Mutating a nanobody against a CesT family chaperone

The target was a Tir chaperone protein (CesT) family protein from Burkholderiaceae.

Target sequence: MNHARYTRFVRDLCASAALDDPAPLLESGRFVIEGHAVTLDYDERRDPAHVRVLTDLGELAAAEREEVCRTALEANFHTATPWDGMVCLDPASARLNYLLFFPLDGSRSGGELIGKIWQLVDGREDE

Starting nanobody, numbered sequentially rather than by an antibody scheme: EVQLVESGGGLVQAGGSLRLSCAASGFTHSNAILGWYRQAPGKQRVVVASITSGGRTDYPDSVKGRFTISRDNAKNTVYLQMNSLKPEDTAVYYCAKTIRIGGSVIDHWGQGTQVTVSS

Structure prediction before any mutation:
Amino acid sequence: MNHARYTRFVRDLCASAALDDPAPLLESGRFVIEGHAVTLDYDERRDPAHVRVLTDLGELAAAEREEVCRTALEANFHTATPWDGMVCLDPASARLNYLLFFPLDGSRSGGELIGKIWQLVDGREDE
Amino acid sequence: EVQLVESGGGLVQAGGSLRLSCAASGFTHSNAILGWYRQAPGKQRVVVASITSGGRTDYPDSVKGRFTISRDNAKNTVYLQMNSLKPEDTAVYYCAKTIRIGGSVIDHWGQGTQVTVSS
Repeated sequence: MNHARYTRFVRDLCASAALDDPAPLLESGRFVIEGHAVTLDYDERRDPAHVRVLTDLGELAAAEREEVCRTALEANFHTATPWDGMVCLDPASARLNYLLFFPLDGSRSGGELIGKIWQLVDGREDE
Repeated sequence: EVQLVESGGGLVQAGGSLRLSCAASGFTHSNAILGWYRQAPGKQRVVVASITSGGRTDYPDSVKGRFTISRDNAKNTVYLQMNSLKPEDTAVYYCAKTIRIGGSVIDHWGQGTQVTVSS
């Protein structure tokens, strides 16, 4: 079943992130990289083939709001695939998040996801 | 409005030390790459230190080992400790905040502080 693919993905992700026990992540769908919360949102009924991955980018200060939101919308225009992702605003918290969709078809690894999240939160250029 | 204000510049003898401060207002440091840049007369502005939201630092070879960037998120302040200063370090030093959004960046700059190193 598709949940078995999700479980395998979570175990692979834990190994890549040096997290010893996958049980908490399987239960909560949440972990932290460099102080940034990451949420794995998997719902087989919505989309059995992808995991929604949300990386919290932090608080959006009022003084920056217009410039940051405009830049995010412009950057999102160039998104080509669900894996490329996009910047969004969490409506519940008004915090910036980066949303991408992780494919459960074996085309991507947990290590690739960890590397992508590192680039988002560390601000490093793509290598 | 987002503001970055540098302080701590001045005149110092070669071999000496200075500590620059950059006080930030109108935003938090939690999502930003913070950096120090310098511009000597007639030269391009170049990076001399950067620090990511996760605390990773980077320096060009010309200052590595002599300059140290650090941040204090509680005070919304970033620092540049400059040791073993040389006349070649004479420049206007700028603090900058960079936010990376997809393939785009947003940069905010301070007004700069003069550092002069005499022989």

All structures and binding outcomes here were predicted by computation, and none was measured.

The first mutant, T52N in CDR2, was worth a look because it did not move predicted binding. The binder's Thr52 had rested against the target's Asp122 and hydrogen-bonded to it, and asparagine did both, suggesting that either small polar side chain suited this spot. The binder's Ser30 also gained a contact with target Gly58, but the starting design remained the incumbent, the best design so far.

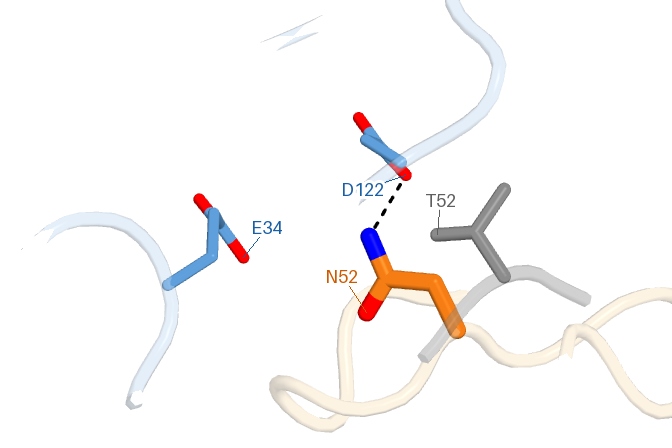
T52N beside target Glu34 and Asp122, with the old side chain gray, the new one orange and target residues blue. The close-ups each come from a single predicted structure, whose polar contacts are dashed; some don't hold up in repeat predictions, and the text doesn't count them.

Applied to the incumbent, G54L with H108V disfavored predicted binding, and both were dropped. Gly54 in CDR2 had only grazed target Glu34, while His108 in CDR3 had hydrogen-bonded to target Glu67. The mutant could not be placed reliably on the target. Leucine's bulk or valine's inability to form that bond might have been responsible.

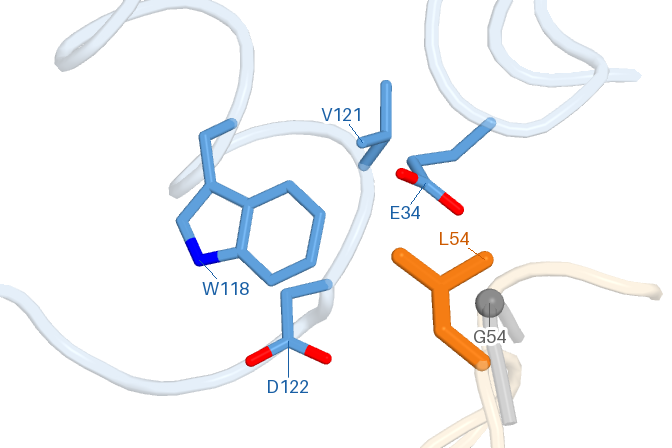
G54L near target Glu34, Trp118, Val121 and Asp122.

The H29L mutant was predicted to bind on par with the incumbent and was not kept. Neither histidine nor leucine at this CDR1 position made a stable contact with the target, which probably explained the indifference.

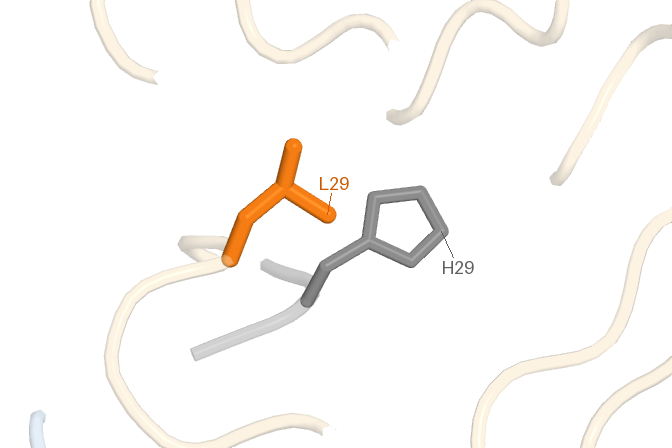
H29L, with no target residue near enough to draw.

When F27V and K97R were introduced together, modelled binding improved, and this mutant became the incumbent. In CDR1, Phe27 had lain against target Ala61 and Glu64. The smaller valine only brushed them, while the binder's neighboring Thr28 came into contact with Ala61. In CDR3, arginine preserved lysine's salt bridge to Glu64. Neither mutation was tested alone, so the credit could not be divided.

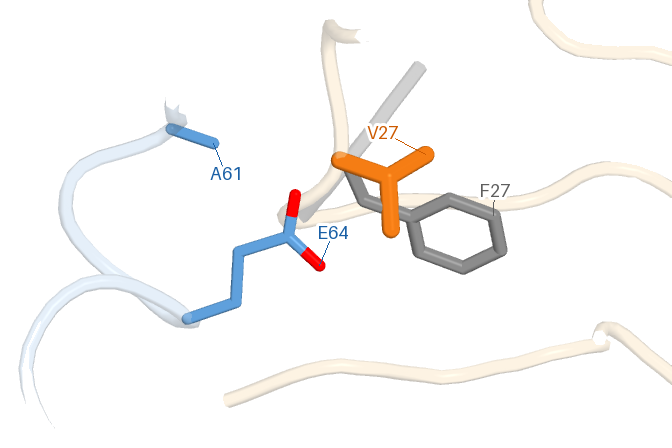
F27V beside target Ala61 and Glu64.

For I106Y, the computed call was worse, and isoleucine stayed. Ile106 in CDR3 had sat against Glu67, Val68 and Thr71 on a target helix. With tyrosine, no dependable bound arrangement emerged, perhaps because the long, rigid ring did not fit where a compact aliphatic side chain had.

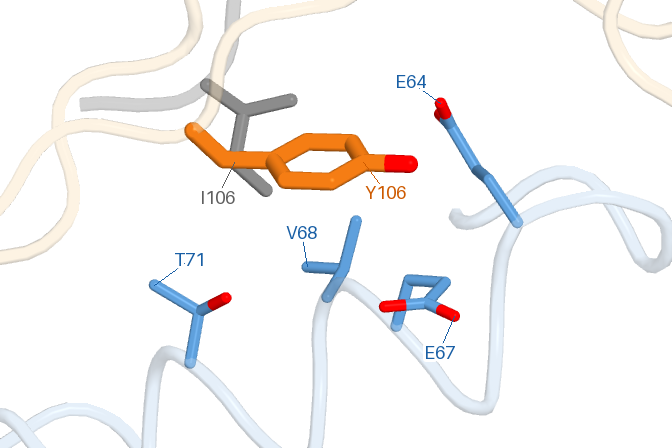
I106Y among target Glu64, Glu67, Val68 and Thr71.

R97Y deserved a look because it impaired predicted binding. The binder's Arg97 had formed a salt bridge with target Glu64, which neutral tyrosine could not supply. The mutant's position on the target was uncertain, so the lost charge was only a plausible cause. The incumbent kept arginine.

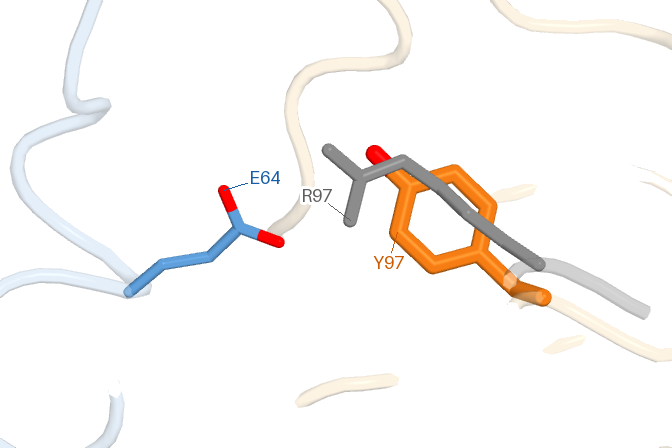
R97Y beside target Glu64.

Applied to the incumbent, G54E disfavored modelled binding and was set aside. The binder's Gly54 had lightly touched target Glu34, and the mutant gave no trustworthy complex. Repulsion between the glutamates was possible, but the earlier pair containing neutral Leu54 had also fared worse. A need for glycine's small size or backbone flexibility would fit both results.

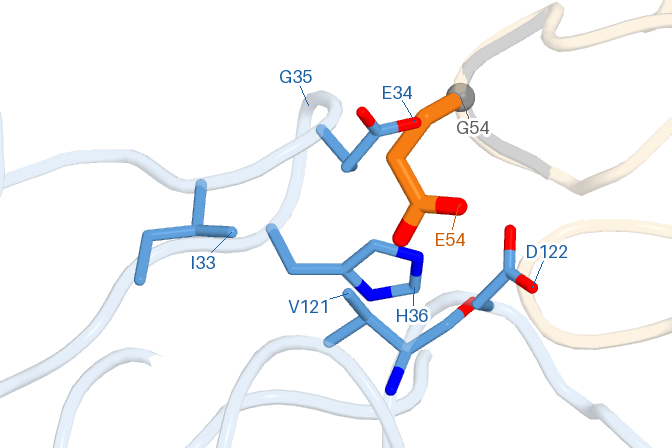
G54E laid onto the earlier design's pose, near target Glu34, His36, Val121 and Asp122.

The N31I mutant was predicted to bind more tightly than the incumbent and replaced it. Both side chains at this CDR1 position leaned on target Leu57, but nonpolar isoleucine was probably the better partner for a leucine. Nearby contacts changed too. The binder's Thr28 traded its packing against target Ala61 for backbone and side-chain hydrogen bonds to Glu64, and the binder's Ser30 gained a hydrogen bond to the Leu57 backbone.

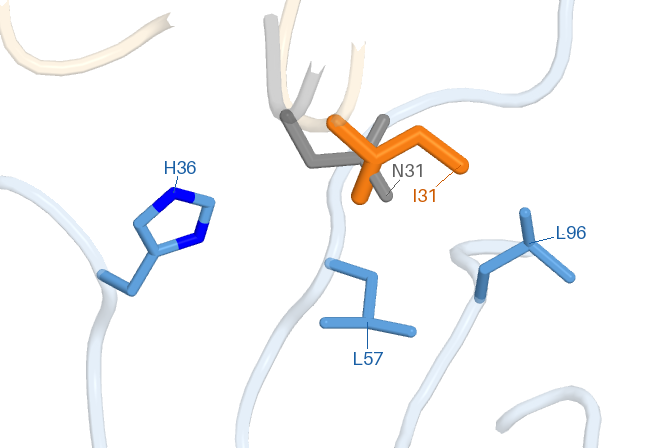
N31I among target His36, Leu57 and Leu96.

When R97T and I101P were introduced, predicted binding was greatly weakened, and neither was retained. In CDR3, Arg97 had paired with target Glu64, and Ile101 had nestled against target Thr71, Ala72 and Val87. No reliable complex was obtained. Threonine removed the charge, while proline may have reduced packing and bent the loop, but their shares of the damage were unknown.

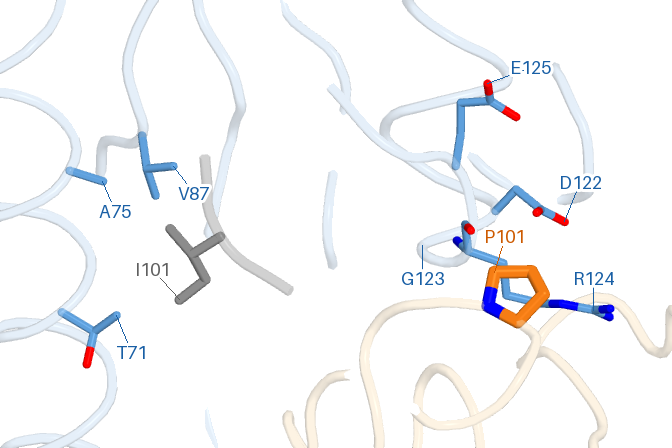
I101P laid onto the earlier design's pose, near target Thr71, Ala75, Val87 and Gly123.

For G26I, the computed call was no real difference, so glycine stayed. Gly26 in CDR1 had skimmed target Ala61, Ala63 and Glu64. Isoleucine packed against Glu64, and the binder's His29 gained a hydrogen bond to the backbone of target Glu59. However, the binder's Thr28 lost its hydrogen bonds to Glu64 and the Ala61 backbone, so gains and losses may have cancelled.

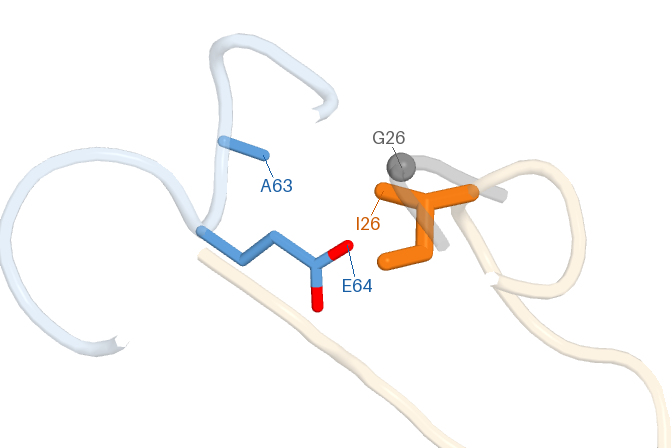
G26I beside target Ala63 and Glu64.

R97K with S104H merited a look because it improved predicted binding, giving a new incumbent. The restored lysine kept the salt bridge to target Glu64 and also packed against it. Ser104 in CDR3 had hardly reached target Thr71, whereas the larger histidine lay against both Thr71 and Ala75. Elsewhere, binder Thr28 gained contact with target Leu60, and binder Thr52 lost contact with target Arg124. Fuller coverage of the helix may have helped, although neither mutation was isolated.

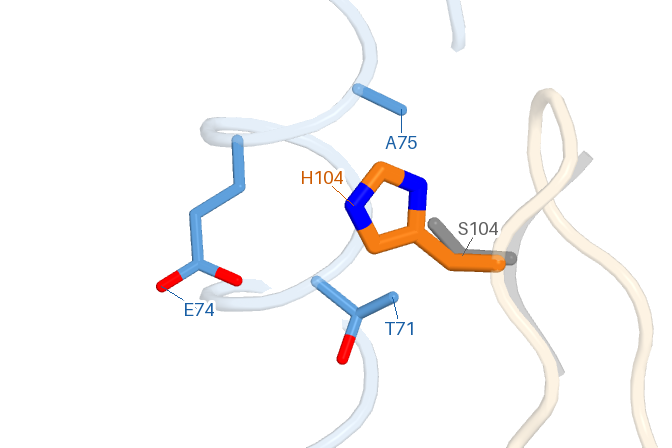
S104H beside target Thr71, Glu74 and Ala75.

Applied to the incumbent, G102L favored predicted binding and was carried forward. Gly102 in CDR3 had made only glancing contact with target Ala75. Leucine reached Met86, Val87 and Tyr98 on the target's strands, and burying this largely hydrophobic surface was the likely source of the gain.

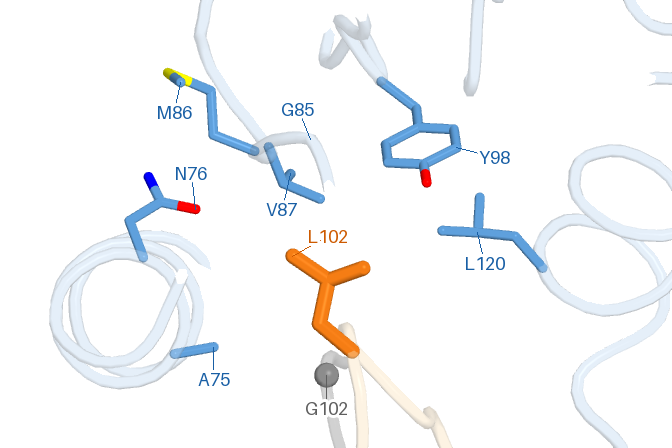
G102L among target Ala75, Met86, Val87, Tyr98 and Leu120.

The I31W mutant was predicted to bind more loosely than the incumbent and was discarded. Tryptophan kept isoleucine's contact with target Leu57, reached Leu96 and hydrogen-bonded to the Leu120 backbone, while binder Val27 gained contact with target Glu64. Yet binder Thr28 lost its hold on target Leu60 and the Ala61 backbone, and binder Leu102 parted from target Tyr98. The large ring seemed to win its contacts by disturbing the fit elsewhere.

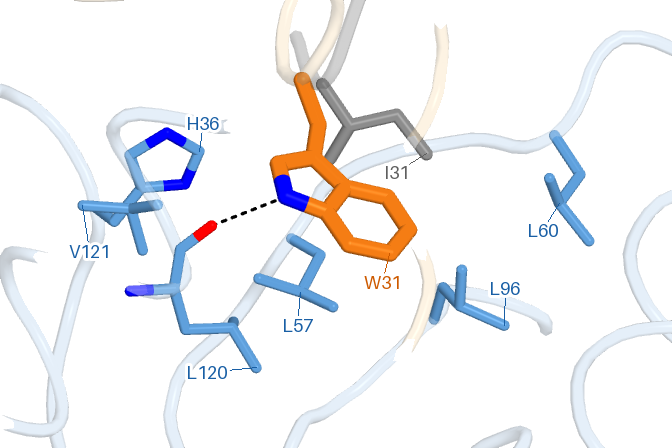
I31W among target Leu57, Leu60, Leu96 and Leu120.

When I33D and S53F were introduced, modelled binding was severely weakened, and the incumbent stood. Ile33 in CDR1 had covered target Gly123 and Arg124, but aspartate found no lasting contact. Ser53 in CDR2 had hydrogen-bonded to the backbone of target Val121, whereas phenylalanine, lacking a hydroxyl, merely grazed target His36. Hydrogen bonds from binder Ser30 to His36 and from binder Arg100 to the Gly123 backbone also vanished, though binder Leu102 gained contact with target Ala75. Either mutation, or both, could have driven the loss.

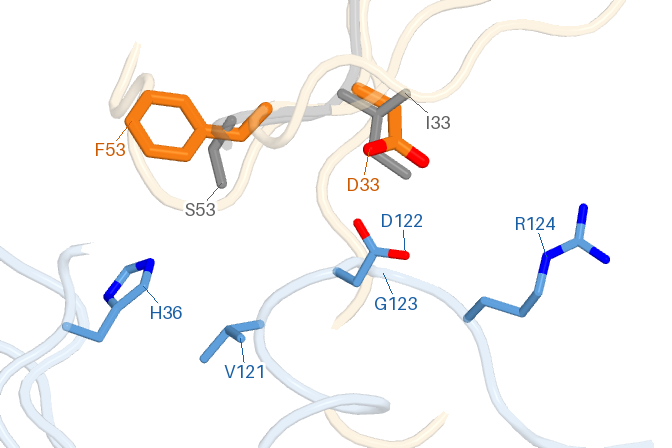
I33D and S53F near target His36, Val121, Gly123 and Arg124.

For I99L, the computed call was worse, and the mutation was dropped. Both isomers at this CDR3 position only brushed target Glu64 and Val68. Binder Thr28 lost its contact with target Leu60, but the contacts did not clearly explain the result.

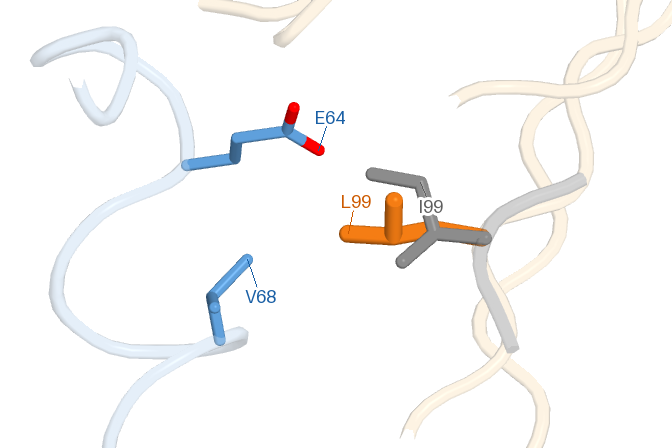
I99L beside target Glu64 and Val68.

H104N was worth a look because it left predicted binding about the same. Asparagine lay against target Thr71 and Ala75 just as histidine had, suggesting that reaching the helix did not require a ring. The incumbent kept histidine.

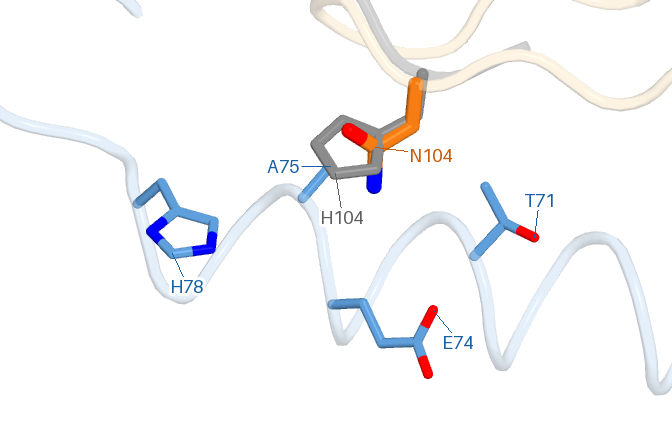
H104N beside target Thr71, Glu74, Ala75 and His78.

The best design overall was the incumbent established by G102L. It carried F27V, N31I, G102L and S104H, with position 97 back at lysine. Its interface was modelled with confidence, and it was predicted to bind far better than the start.

Final sequence: EVQLVESGGGLVQAGGSLRLSCAASGVTHSIAILGWYRQAPGKQRVVVASITSGGRTDYPDSVKGRFTISRDNAKNTVYLQMNSLKPEDTAVYYCAKTIRILGHVIDHWGQGTQVTVSS

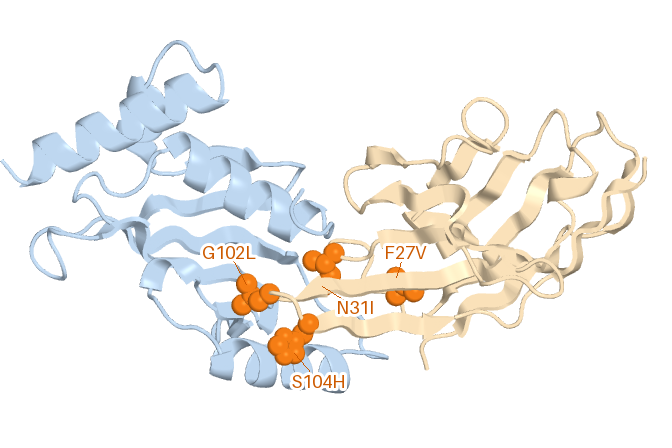
The whole final complex, with the target pale blue, the binder pale orange and side chains differing from the start as orange spheres.

The predictions favored a binder with medium-sized aliphatic side chains on the target's nonpolar surfaces: Ile31 on target Leu57, Ile101 on Thr71, Ala72 and Val87, Leu102 on Met86, Val87 and Tyr98, and Ile106 along the helix around Val68. They also favored lysine or arginine at binder position 97, opposite target Glu64, and accepted histidine or asparagine at 104. Around these, the binder's Thr28, Ser30, Ser53, Arg100 and His108 supplied hydrogen bonds. Target Asp122 was met by the binder's Arg56 and a small polar residue at 52, and target Arg124 by the binder's Ile33, Ser50 and Asp58.

On the binder, the predictions disfavored tryptophan at 31, tyrosine at 97 or 106, glutamate in place of Gly54 and leucine in place of Ile99. The largest predicted losses came from the pairs R97T with I101P and I33D with S53F, each of which replaced both a packing isoleucine and a polar partner of the target.